Engineer: Which surface does this antibody Fv cover on its target, a bacterial 2Fe-2S ferredoxin-type domain-containing protein?

Target: MVAMTFVQASGDRKTVQGLEGESVMQVARRHGLPGIVADCGGELSCATCHVMVDEQWLATMPVLSPDEEEMLECTAETPSASSRLACQLRLTPAHDGLVVHVPRSQK

Starting design: VH: EVQLVQSGAEVKKPGESLKISCKGSGYTFTSYKIGWVRQMPGKGLEWMGIIHPSNSDIRYSPSFQGQVTISADKSITTAYLQWSSLKASDTAMYYCARLRIVTFDLYWGQGTLVTVSS VL: DIVMTQTPLSSPVTLGQPASISCRSSQSLLIGGYDGYLSWLQQRPGQPPRLLIYDRTKRASGVPDRFSGSGAGTDFTLKISRVEAEDVGVYYCMQHRSRPYTFGGGTKVEIK

Analyst: Its heavy chain (HC) covers an acidic helix, E69 to C74, and its light chain (LC) the following loop, A76 to A81. Numbering is sequential along each chain, and residues without a chain label are the target's. All structures, and all verdicts on binding, are computed rather than measured.

Engineer: What happens with HC R100K/LC R99Y?

Analyst: HC R100, in CDR-H3, forms a salt bridge with E69 and rests against E73. LC R99, in CDR-L3, hydrogen-bonds to the A76 backbone. Predicted binding is about unchanged, so the start stays. Lysine, also long and positive, keeps both helix contacts. The tyrosine grazes T78, and LC Y101 loses its hydrogen bond there.

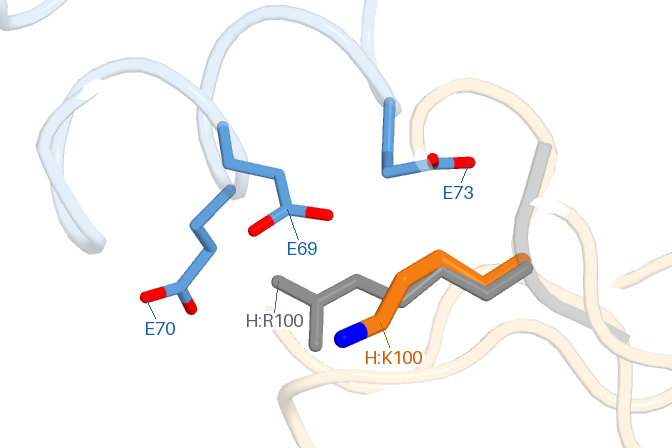
HC R100K near E69, E70 and E73, with the old side chain gray, the new one orange and target residues blue. Throughout, dashed lines are the polar contacts of just the one model drawn; only those that persist from model to model count as bonds in the text.

Engineer: And HC R100E/LC R99K, replacing the same arginines?

Analyst: This mutant is about as likely to bind, by the model, and is not kept. The pose shifts, the glutamate sits near like-charged E73, and CDR-H3 loses two backbone hydrogen bonds. New contacts may compensate: LC K99 bonds to the backbone of E73, T75 and A76, and LC R97 pairs with E77.

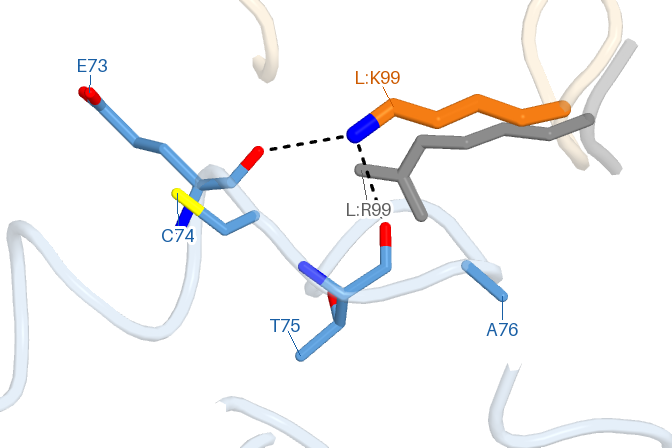
LC R99K beside E73 to A76, with the old binder laid onto the new pose.

Engineer: What about LC Y34P in CDR-L1?

Analyst: The tyrosine lies against S80 and A81. Predicted binding holds about level, and the start remains. Proline touches E55 and L58 instead, while LC Y37 gains P79, suggesting an even trade.

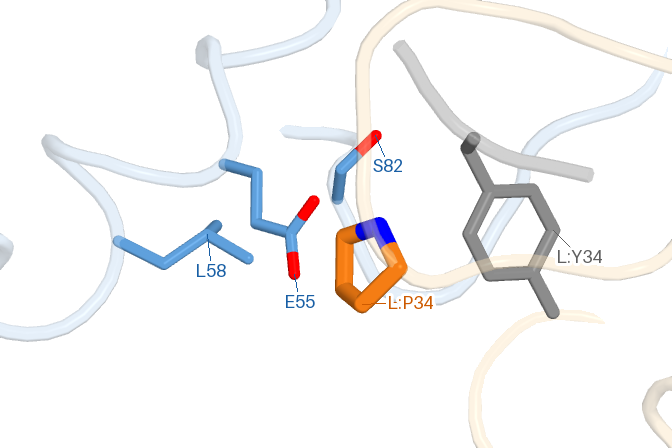
LC Y34P with E55, L58 and S82, the old binder overlaid on the new pose.

Engineer: How does HC K33R/R100H fare?

Analyst: HC K33, in CDR-H1, holds E73 by a salt bridge and a hydrogen bond to its backbone, while HC R100 pairs with E69. The mutant is far less likely to bind, by the model. It has no reliable pose, and the two effects cannot be separated.

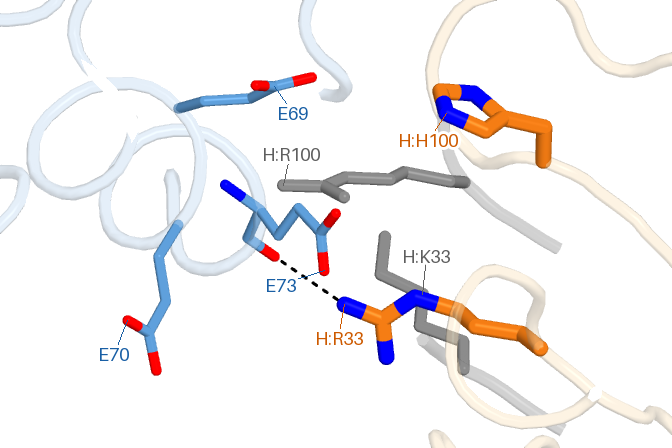
HC K33R/R100H with E69, E70 and E73.

Engineer: And LC H96L/R97D?

Analyst: In CDR-L3, the histidine brushes T78 and the arginine sits near R104, another positive charge. The pair is predicted to weaken binding. Removing that apparent repulsion sounds helpful, but the placement is too uncertain to explain the loss.

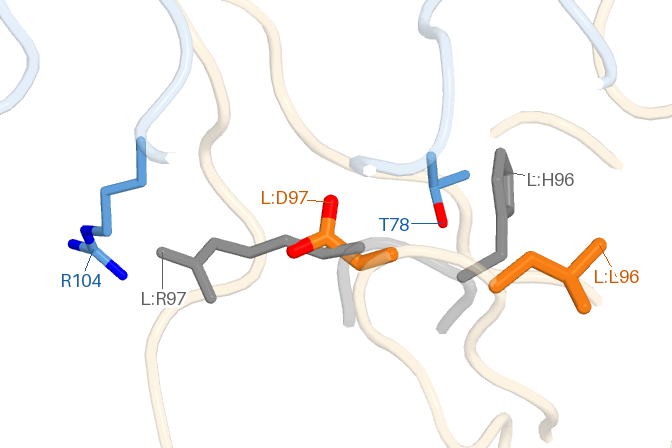
LC H96L/R97D with T78 and R104.

Engineer: What does LC G33N do?

Analyst: This CDR-L1 glycine just reaches E55 and H101. Expected binding stays about the same, so glycine remains. Asparagine hydrogen-bonds to D54 and the E55 backbone, perhaps only replacing bonds to water.

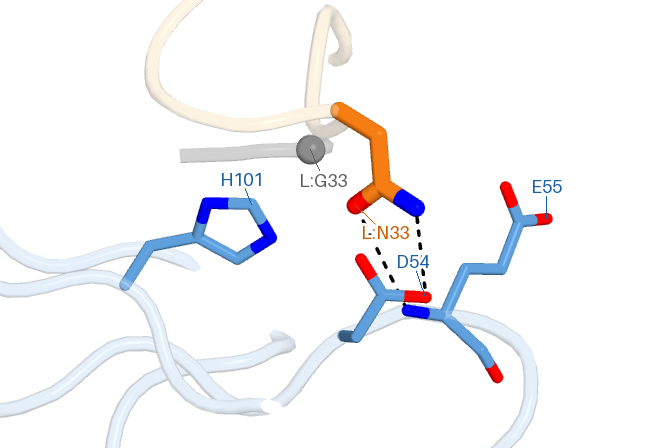
LC G33N with D54, E55 and H101.

Engineer: And HC R100H/LC Y34S?

Analyst: The arginine contacts E69 and E73, the tyrosine S80 and A81. Replacing both is predicted to weaken binding greatly, and no dependable pose emerges. Both mutants containing HC R100H fare badly, which casts suspicion on it without isolating it.

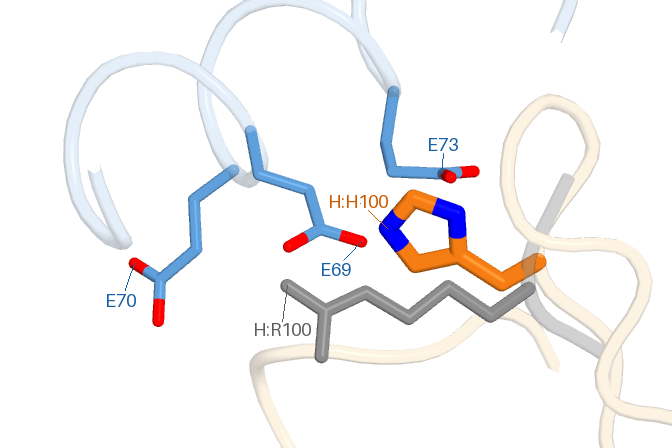
HC R100H near E69, E70 and E73, with the mutant laid onto the earlier pose.

Engineer: What about HC R100G alone?

Analyst: That removes the side chain contacting E69 and E73. By the model, the mutant is much less likely to bind. Its contacts are unresolved, but here the loss belongs to one position. Glycine cannot reach the helix as arginine does, and may also loosen CDR-H3.

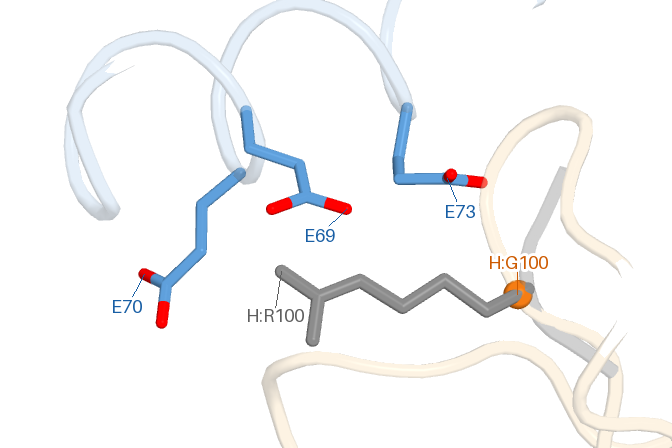
HC R100G near E69, E70 and E73, superposed on the earlier pose.

Engineer: How about LC Y101E?

Analyst: This CDR-L3 tyrosine lies against T78 and hydrogen-bonds to it. The substitution is predicted to weaken binding. The pose is uncertain, but swapping a ring for a negative charge plausibly suits this acidic target poorly.

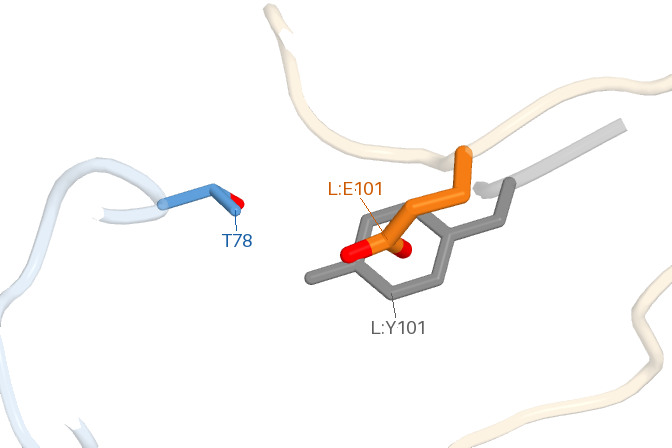
LC Y101E with T78.

Engineer: And HC R100Y/LC R97I?

Analyst: The first arginine pairs with E69, and the second neighbors R104. Binding is far less likely, by the model, with no trustworthy pose. HC 100 may need a long, flexible, charged side chain, since mutants with lysine or even glutamate hold level while those with rings or glycine fall. Only glycine appears alone, though.

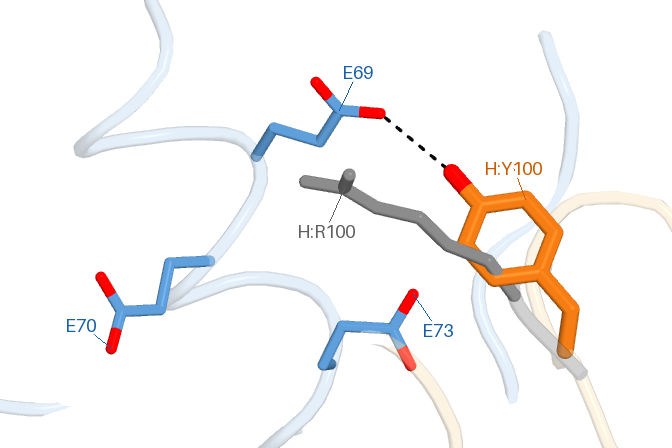
HC R100Y with E69, E70 and E73.

Engineer: What happens with HC I101Q?

Analyst: This CDR-H3 isoleucine touches P79 and bonds through its backbone to E73. The substitution is predicted to strengthen binding greatly, and the mutant replaces the start as the best design so far. Glutamine makes the same contacts, so they do not explain the gain. A polar side chain without a branch near the backbone may fit better.

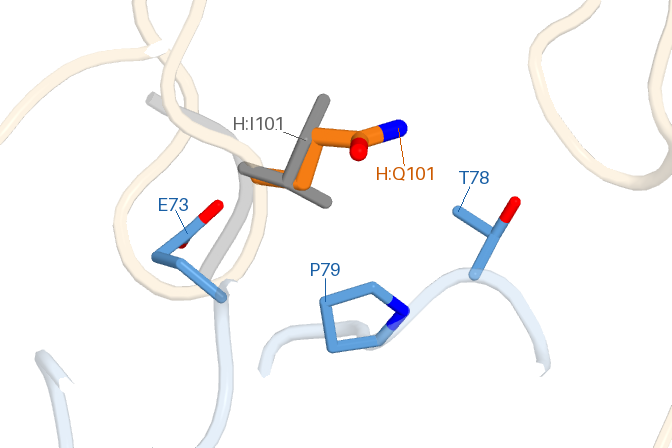
HC I101Q with E73, T78 and P79.

Engineer: On that background, what does LC Y101F do?

Analyst: It removes the hydroxyl from the tyrosine that touches and hydrogen-bonds to T78. This mutant is more likely to bind, by the model, and is carried forward. The ring still meets T78, so it seems to matter more than the hydroxyl, consistent with the glutamate result. CDR-L1 adjustments may also help: LC I31 meets M52, LC G32 bonds to E55, and LC Y37 trades its T78 contacts for a hydrogen bond to S80.

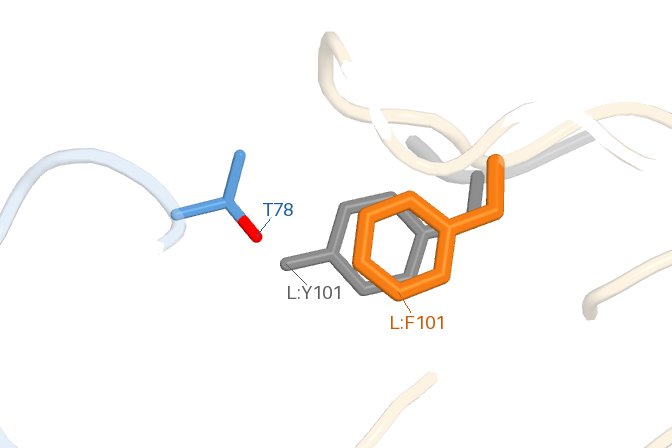
LC Y101F with T78.

Engineer: And LC D55F?

Analyst: This CDR-L2 aspartate makes only glancing contact with A81. The change is predicted to weaken binding sharply. No credible pose shows why, though a bulky ring might crowd neighboring loops.

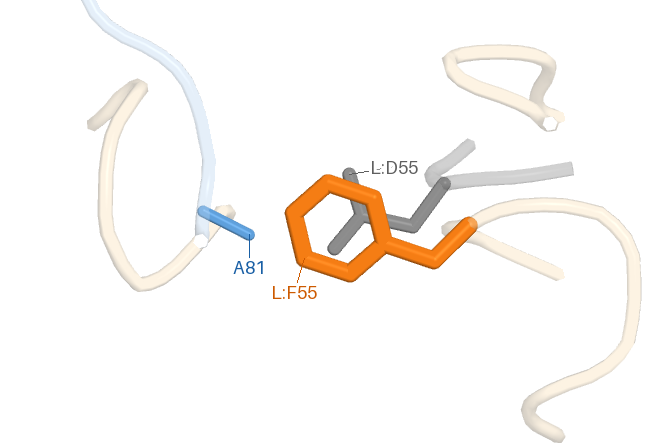
LC D55F with A81.

Engineer: What about HC Q101V?

Analyst: In the best design so far, the glutamine contacts E73 and P79 and also hydrogen-bonds to T78. With valine, binding is much less likely, by the model. Of those contacts, only the T78 bond disappears. Valine, like isoleucine, is nonpolar and branches near the backbone, supporting a preference for flexible, polar reach.

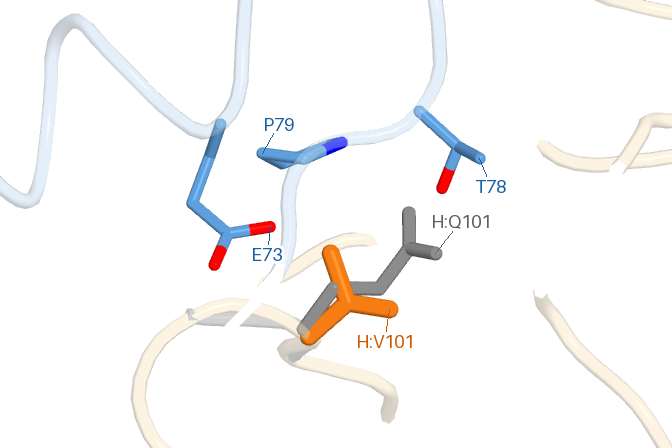
HC Q101V with E73, T78 and P79.

Engineer: How does LC G32Q fare?

Analyst: The glycine shares a backbone-to-backbone hydrogen bond with E55. Replacing it is predicted to weaken binding. Glutamine lies against M52 and H101, but that bond goes, along with LC I31's contact with M52 and LC Y37's bond to S80. Glycine probably lets the loop sit closer.

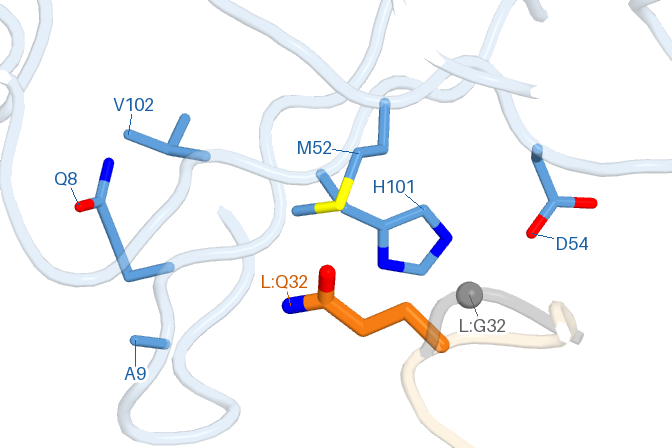
LC G32Q with target residues including M52, D54 and H101.

Engineer: And HC S54R/LC R99Y?

Analyst: The serine, in CDR-H2, skims C74, and the arginine bonds to the A76 backbone. Together the substitutions are predicted to strengthen binding, giving a new best design so far. HC R54 forms a salt bridge with E70 and touches C74, LC Y99 rests on T78, and HC R59 takes over the A76 bond. Another positive charge should suit the acidic helix, but neither substitution can be credited alone.

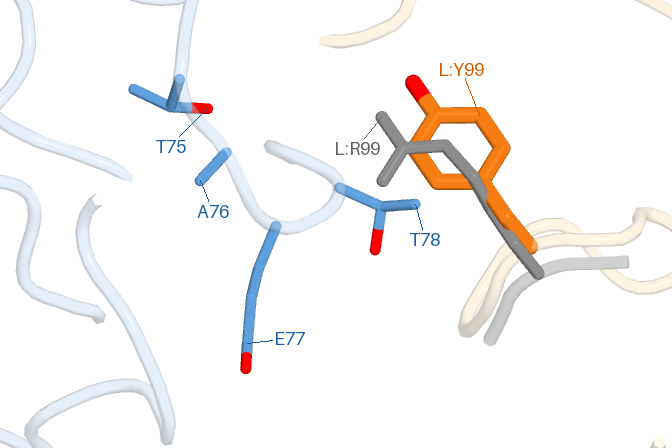
LC R99Y with T75 to T78.

Engineer: What does HC K33L do from there?

Analyst: The lysine grips both the charge and the backbone of E73. The mutant is less likely to bind, by the model. Leucine scarcely reaches E73 and can make neither polar interaction, which probably accounts for the loss.

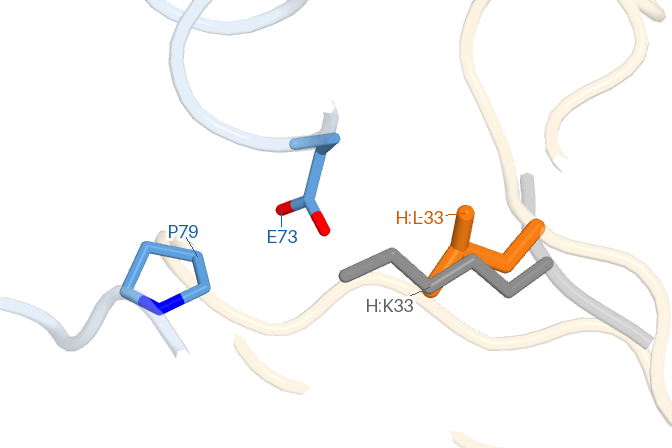
HC K33L with E73 and P79.

Engineer: And LC Y37F?

Analyst: This tyrosine touches S80 and hydrogen-bonds to it. Predicted binding is essentially preserved, and tyrosine stays. Phenylalanine keeps the packing, while HC R100 gains a salt bridge with E70, so the hydroxyl appears dispensable or its loss offset.

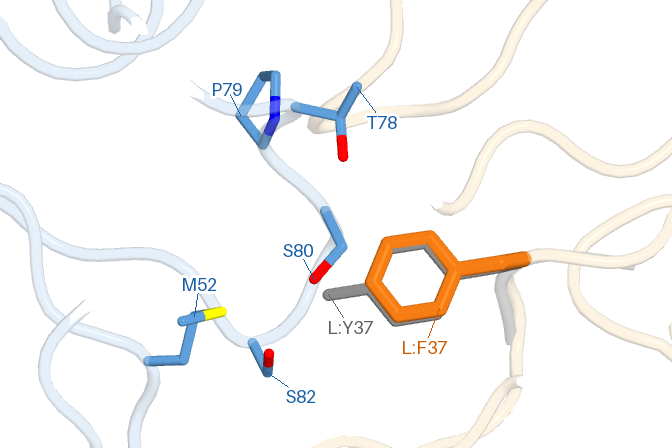
LC Y37F with M52, T78, P79, S80 and S82.

Engineer: Which design ranks best overall?

Analyst: The one carrying HC S54R/I101Q and LC R99Y/Y101F, which is far more likely to bind than the start, by the model.

Its sequence: VH: EVQLVQSGAEVKKPGESLKISCKGSGYTFTSYKIGWVRQMPGKGLEWMGIIHPRNSDIRYSPSFQGQVTISADKSITTAYLQWSSLKASDTAMYYCARLRQVTFDLYWGQGTLVTVSS VL: DIVMTQTPLSSPVTLGQPASISCRSSQSLLIGGYDGYLSWLQQRPGQPPRLLIYDRTKRASGVPDRFSGSGAGTDFTLKISRVEAEDVGVYYCMQHRSYPFTFGGGTKVEIK

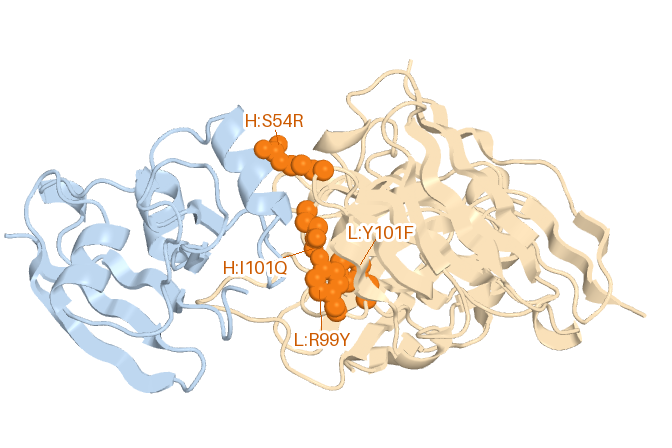
The final complex, with the target pale blue, the binder pale orange and side chains differing from the start as orange spheres.

Engineer: So what does this target want from a binder?

Analyst: The predictions favor long, positive side chains along the acidic helix: HC K33 at E73, HC R100 at E69 and possibly HC R54 at E70. CDR-H3 adds backbone hydrogen bonds from HC 101 to 103, with glutamine strongly preferred at HC 101. Along the target loop they favor aromatic rings, phenylalanine at LC 101 and perhaps tyrosine at LC 99 against T78, and either ring at LC 37 against S80.

They disfavor glycine and probably rings at HC 100, leucine at HC 33, branched nonpolar residues at HC 101, and glutamate at LC 101. They also favor keeping LC G32 and LC D55, where larger side chains lower predicted binding even though the originals touch little of the target.